# Reading substitutions in a nanobody against a DUF5615 protein

The target is a bacterial DUF5615 domain-containing protein.

Target sequence: MIIADENIDHSLILSIRNLGIEVYSVYESNRGIRDETVIESSRNPPRVILTEDKDFGEWVFAHNVKGISVLFLRYHFKETEAMREVLINLLTERLAELVGCFTTITIQKIRTRRID

Starting nanobody, numbered sequentially along its chain: EVQLVESGGGVVQPGGSLRLSCAASGFTFSEYAMEWVRQAPGKGPEWVSSIEGDDDFILYADSVKGRFTISRDNSKNTLYLQMNSLRPEDTALYYCARGSEIDVKTGEISPEYSSQGTLVTVSS

A model of the two together, with the target as the first chain:
Amino acid sequence: MIIADENIDHSLILSIRNLGIEVYSVYESNRGIRDETVIESSRNPPRVILTEDKDFGEWVFAHNVKGISVLFLRYHFKETEAMREVLINLLTERLAELVGCFTTITIQKIRTRRID
Amino acid sequence: EVQLVESGGGVVQPGGSLRLSCAASGFTFSEYAMEWVRQAPGKGPEWVSSIEGDDDFILYADSVKGRFTISRDNSKNTLYLQMNSLRPEDTALYYCARGSEIDVKTGEISPEYSSQGTLVTVSS
Repeated sequence: MIIADENIDHSLILSIRNLGIEVYSVYESNRGIRDETVIESSRNPPRVILTEDKDFGEWVFAHNVKGISVLFLRYHFKETEAMREVLINLLTERLAELVGCFTTITIQKIRTRRID
Repeated sequence: EVQLVESGGGVVQPGGSLRLSCAASGFTFSEYAMEWVRQAPGKGPEWVSSIEGDDDFILYADSVKGRFTISRDNSKNTLYLQMNSLRPEDTALYYCARGSEIDVKTGEISPEYSSQGTLVTVSS
């Protein structure tokens, strides 16, 4: 299950749902909620946080928030099609490996660090 | 092959400053995110700071924010940590690390590496 923060491109959400993965979209359901609320919504039920907001890196690493999983997308809007392909392949092949990790995704590289 | 060699540790009084360096070789330094980690005596590893390779995305632990500055010089393959306003609780073994990466085009996995560490002792 995934929780997509409000700025995630809708076409990415649709593509993820087409894989059969449930996506809770903050944009669709609860716009303007704070990062703390997104974090809490990712705990029960467990959801992977999908975000483009670097502030989630601060929550995980600076504030030592644990027990969550983050997919942090870094791409330019012109790269949306390429990012879709990367994201779909990653979720299809490695979703279980992303649990408990802070994962940074670009169209060129995927970088993963465990959250303890 | 991949090597990370840190230096600059030592003994300093509270309120003092140190600059740590981490010389990297065996990989294309500019392509990788780098980080500093510390481990105080009798405690587990604590992440300190990270910096992305080809942009300025920088993160700090709350415990060091405003006192420590991470930087890199890609022309010298060197990562730095400027530590100011040091406190006794900053005493630890400091080491640099390169996180693992997956190349999207090839699927190649680059494993993580860590240096051996340099000791920083802050005491009066």

Every structure and binding outcome here comes from computation, with nothing measured.

## Mutant 1

What happens when the nanobody takes A33->D, E52->Y and V104->D together?

Prediction: It binds worse in the model, and the starting design remains the parent. No reliable pose emerges, so we reason from the parent. There, binder A33 rests on target R111, E52 forms salt bridges with target R74 and R111, and V104 nestles against target V86 and I107 through I110. Losing those bridges or charging a largely hydrophobic contact could each be costly.

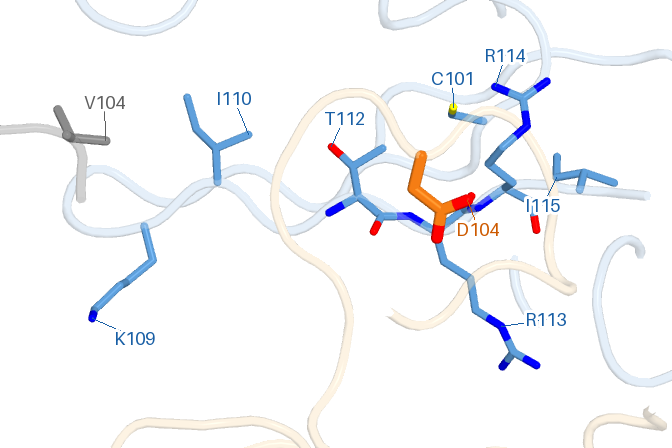
V104->D overlaid on the parent's pose near target K109, I110 and T112, with the old side chain gray, the new one orange and target residues blue. The close-ups each come from a single predicted structure, whose polar contacts are dashed; the description keeps to bonds found in a majority of the models.

## Mutant 2

How about Y32->H, S100->K and I109->P?

Prediction: The mutant is level with the parent by the score and is not kept. Binder positions 32 and 100 only graze the target's K109 to T112 strand, before and after, and binder position 109 has no lasting contact. Such peripheral sites may have little to lose.

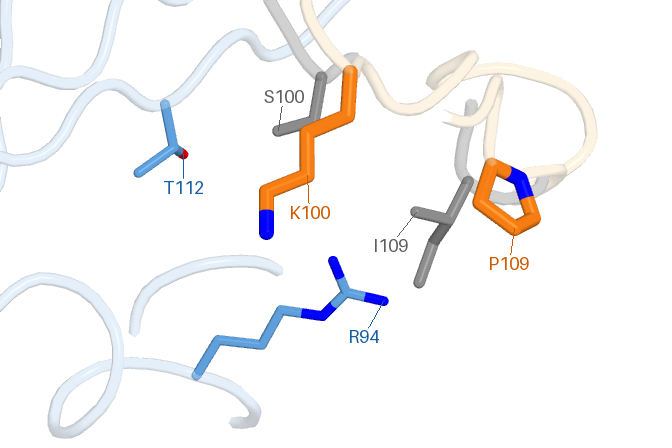
S100->K and I109->P, with target R94 and T112.

## Mutant 3

Does I102->T, trading a hydrophobic side chain for a smaller polar one, make a difference?

Prediction: The substitution is computed to be neutral, and the parent stays. Either residue makes a backbone-to-backbone hydrogen bond with target I110, which needs no particular side chain and probably explains the tolerance. Elsewhere, binder W47 loses its packing against target R113.

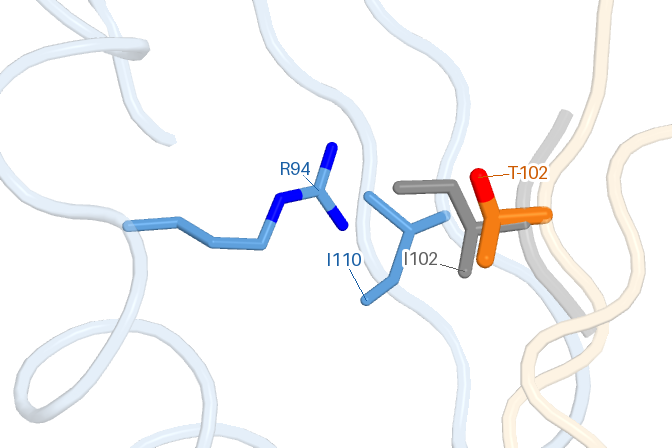
I102->T, with target R94 and I110.

## Mutant 4

What does adding a hydroxyl through F57->Y do?

Prediction: Binding is about as likely as before, by the model, so F57 stays. Both rings lie against target K54 and F72. Tyrosine adds a hydrogen bond to the K54 backbone, which may merely repay the cost of taking the hydroxyl out of water.

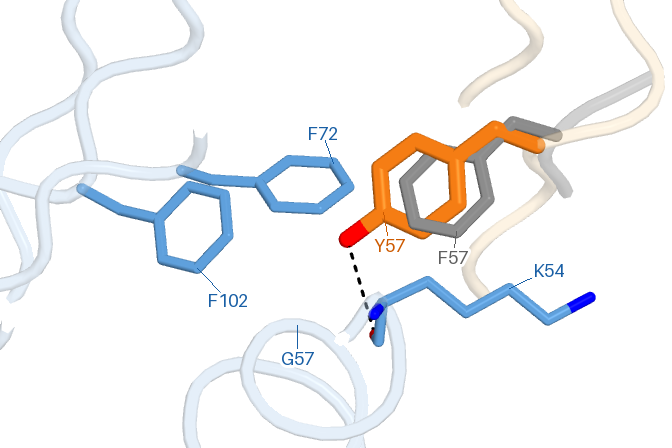
F57->Y, with target K54, G57, F72 and F102.

## Mutant 5

Suppose we combine E101->D, I102->Y and V104->F. What follows?

Prediction: The combination is computed to be unfavorable and is dropped. Its placement on the target is uncertain. In the parent, binder E101 lies along target K109 and R111, forming a salt bridge with the lysine. Aspartate may be too short for that fit, or the two new rings may crowd the binder loop beside target I110.

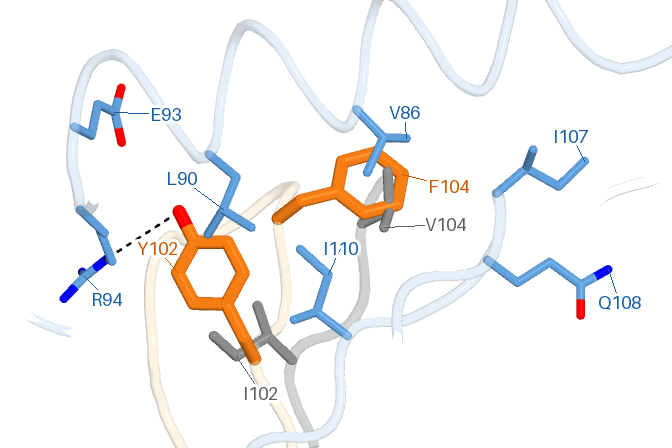
V104->F and I102->Y, with target V86, L90, R94 and I110.

## Mutant 6

Where do E31->P, D55->P and E101->R take us?

Prediction: This mutant is far less likely to bind, by the model, and the parent stands. It finds no dependable pose. Arginine would bring positive charge beside target K109 and R111, making repulsion a reasonable suspect. Binder E31 and D55 have little or no target contact in the parent, but prolines there could distort their loops.

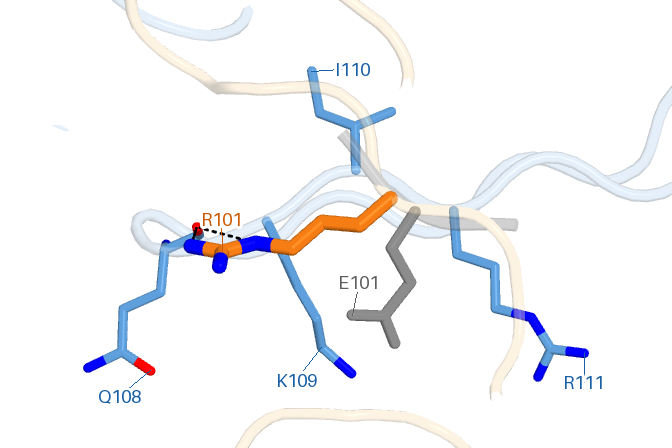
E101->R, with target Q108 through R111.

## Mutant 7

Do two hydrophobic exchanges, L59->F and I102->L, shift the balance?

Prediction: The score shows a tie, and neither is carried forward. Binder F59 keeps contact with target G57 and F61 but gives up E58. Binder L102 adds packing against target I110 to its backbone bond, and binder F57 reaches target R74. Gains and losses may cancel.

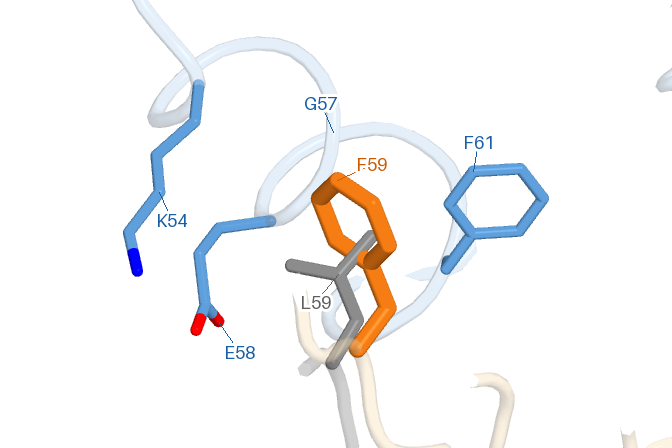
L59->F, with target K54, G57, E58 and F61.

## Mutant 8

What would you expect from I102->Y, V104->I and K105->N?

Prediction: The mutant is inferior by the score and is set aside. Its pose cannot be trusted. In the parent, binder K105 has no stable contact, whereas V104 both packs closely and bonds to target Q108, backbone to backbone. Even isoleucine might overfill that site, but Y102, shared with mutant 5, is another suspect.

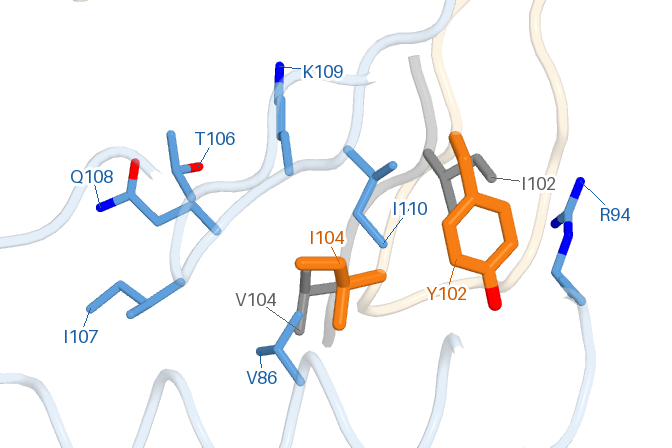
V104->I and I102->Y, with target V86, R94, Q108 and I110.

## Mutant 9

E101->Q removes a charge while keeping the side chain's length. Which way does it go?

Prediction: The substitution is computed to be favorable, and this mutant becomes the parent. Binder Q101 still lies along target K109 and R111, exchanging the K109 salt bridge for a hydrogen bond to R111. Reach and hydrogen bonding appear to matter more here than negative charge. Meanwhile, binder F57 gains contact with target R74, and binder L59 loses target G57.

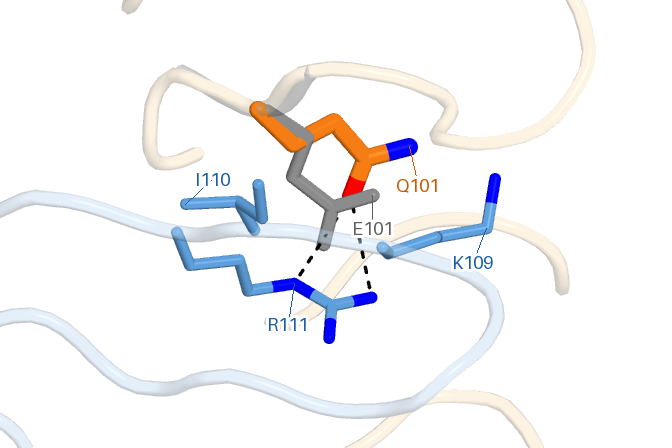
E101->Q, with target K109, I110 and R111.

## Mutant 10

Next door, what does S100->N change?

Prediction: Computed binding is essentially unchanged, so the parent keeps S100. Serine only brushes the target strand, while asparagine hydrogen-bonds to the backbone of target T112. Packing is lost between binder Q101 and target R111, and between binder I102 and target R94, perhaps offsetting the new bond.

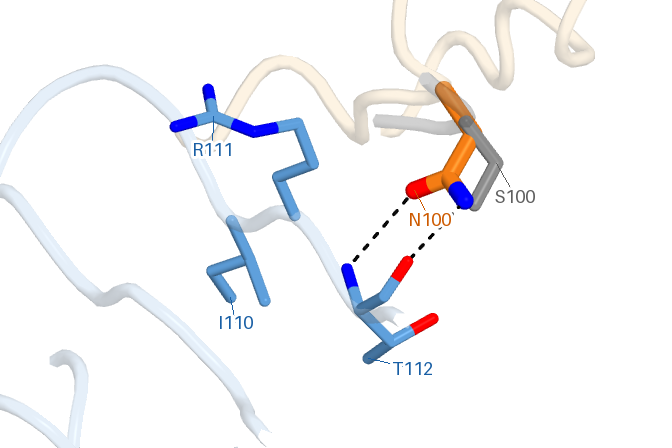
S100->N, with target I110, R111 and T112.

## Mutant 11

How do G53->A, Q101->E and I109->T fare together?

Prediction: They make binding less likely, by the model, and are discarded. Binder position 53 remains without a stable contact, and position 109 still only skims target R94. Binder E101 regains the salt bridge to target K109 but loses the R111 hydrogen bond, while binder D54 gains a bridge to target R74. The decline despite added bridges fits the preference for glutamine in mutant 9, though the other substitutions may contribute.

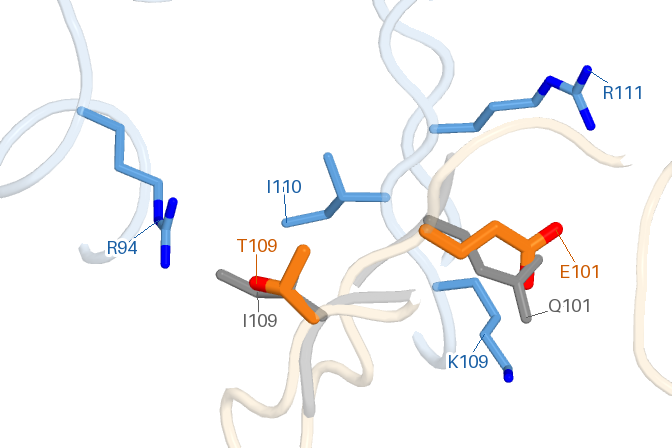
Q101->E and I109->T, with target R94, K109 and R111.

## Mutant 12

What if two side chains shrink, through F57->L and Q101->D?

Prediction: The pair is computed to be strongly unfavorable, leaving the parent in place. No convincing pose is found. Leucine removes the ring that lies against target K54, F72 and R74, and aspartate may fall short of target R111. D101 also appears in the unfavorable mutant 5, but never alone.

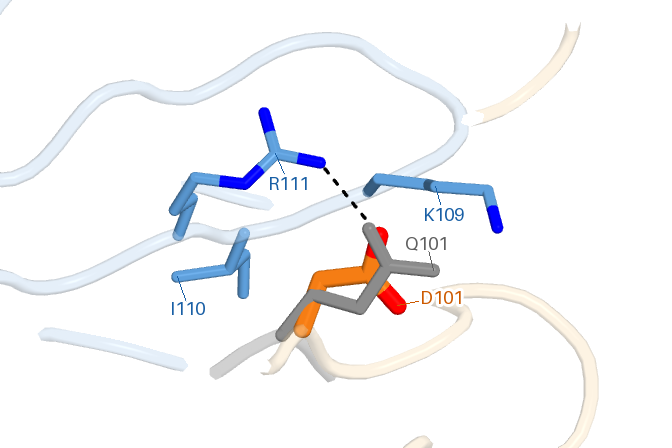
Q101->D, with target K109, I110 and R111.

## Mutant 13

What is the net effect of A33->G, L59->I and I102->W?

Prediction: The mutant is predicted to bind worse and is not kept. Binder W102 adds packing against target L90 and I110, and I59 adds target F61. Binder E31 and S50 gain hydrogen bonds to target K109 and R113, respectively. These gains do not explain the decline. Glycine at binder position 33 nearly loses target R111 and may loosen the backbone, which is one possible cause.

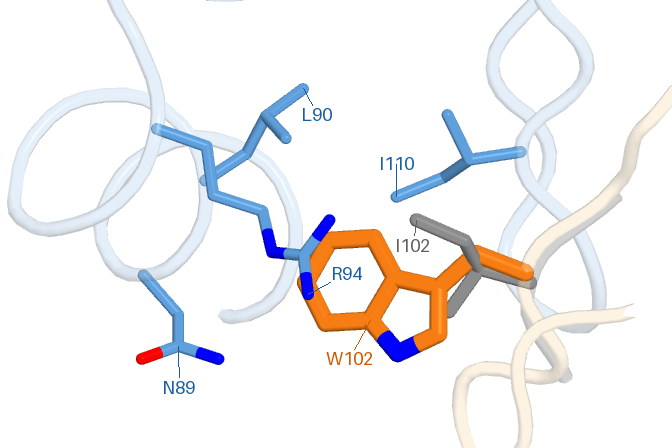
I102->W, with target N89, L90, R94 and I110.

## Mutant 14

How does I102->T behave when paired with Y32->F?

Prediction: Mutant and parent are comparable by the score, so the parent continues. Binder T102 keeps the backbone bond to target I110 and replaces packing against target R94 with a hydrogen bond, plausibly an even trade. Binder position 32 loses only a glancing contact with target R111.

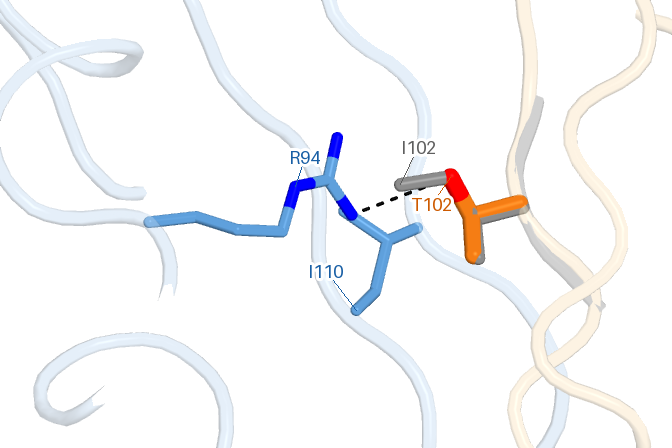
I102->T, with target R94 and I110.

## Mutant 15

Now take F57->W, G99->Q and S100->N. What is your guess?

Prediction: This mutant is predicted to bind better and becomes the parent. Binder W57 keeps target K54, F72 and R74 and extends to target G57 and F102. Binder N100 bonds to the backbone of target T112, and Q99 lightly meets target R111 and R113. Binder L59 regains target G57, while I102 leaves target R94. Since N100 alone is neutral in mutant 10, fuller coverage of the aromatic patch by tryptophan is an appealing explanation, but no mutant isolates it.

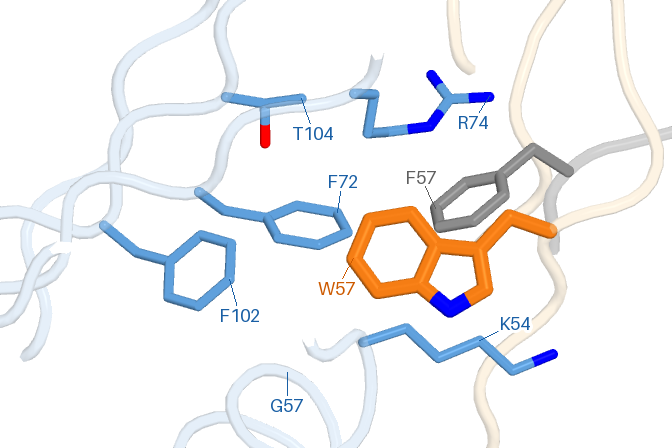
F57->W, with target K54, G57, F72, R74 and F102.

## Mutant 16

What comes of combining I102->T with I109->Y?

Prediction: The mutant is superior by the score, and both substitutions are kept. Binder T102 preserves the backbone bond to target I110, and Y109, like the isoleucine before it, has no lasting contact. Binder W47 loses its packing against target R113. The contacts do not explain this gain.

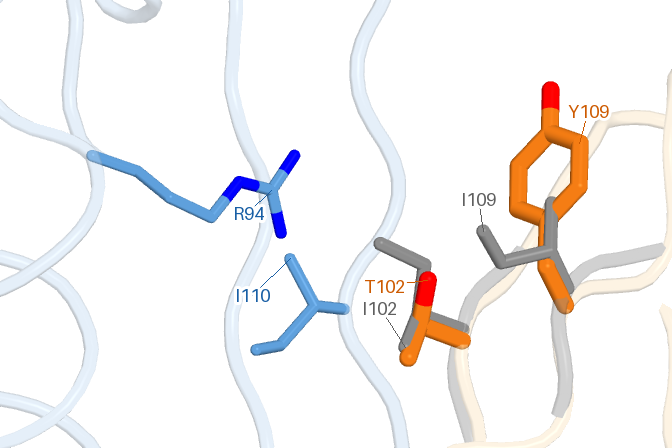
I102->T and I109->Y, with target R94 and I110.

## What does this target want from a binder?

Mutant 16 is the best design overall, carrying F57->W, G99->Q, S100->N, E101->Q, I102->T and I109->Y. It is predicted to bind far better than the start, with moderate confidence in its modelled interface.

Final sequence: EVQLVESGGGVVQPGGSLRLSCAASGFTFSEYAMEWVRQAPGKGPEWVSSIEGDDDWILYADSVKGRFTISRDNSKNTLYLQMNSLRPEDTALYYCARQNQTDVKTGEYSPEYSSQGTLVTVSS

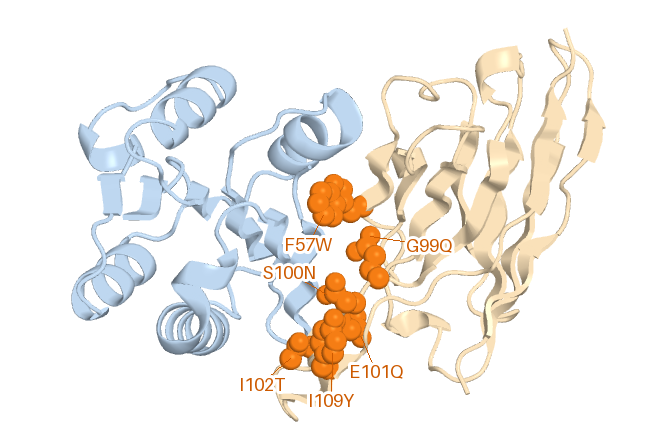
The final complex, with the target pale blue, the binder pale orange and side chains that differ from the start as orange spheres.

The predictions favor a binder loop running along the target's backbone, with N100, T102 and V104 hydrogen-bonding to target T112, I110 and Q108, respectively. Valine suits binder position 104, beside target V86 and I107. Position 102 bonds through its own backbone and accepts isoleucine, leucine or threonine. At 101, long, neutral glutamine is preferred, the only gain traced to a single substitution.

They also favor an aromatic ring at binder position 57, tryptophan in the best design, against target F72 and F102. Nearby, hydrophobic binder residues W47 and L59 cover the target helix from G57 to F61. Acidic binder residues meet the target's basic ones: E31 and D103 pair with K109, E35 with R113, E52 with R74 and R111, and D56 with R74.

The predictions disfavor mutants that replace binder V104 or A33, put aspartate or arginine at 101, or put a bulky ring at 102. Each of those substitutions comes with others, so treat them as cautions whose individual costs remain unknown.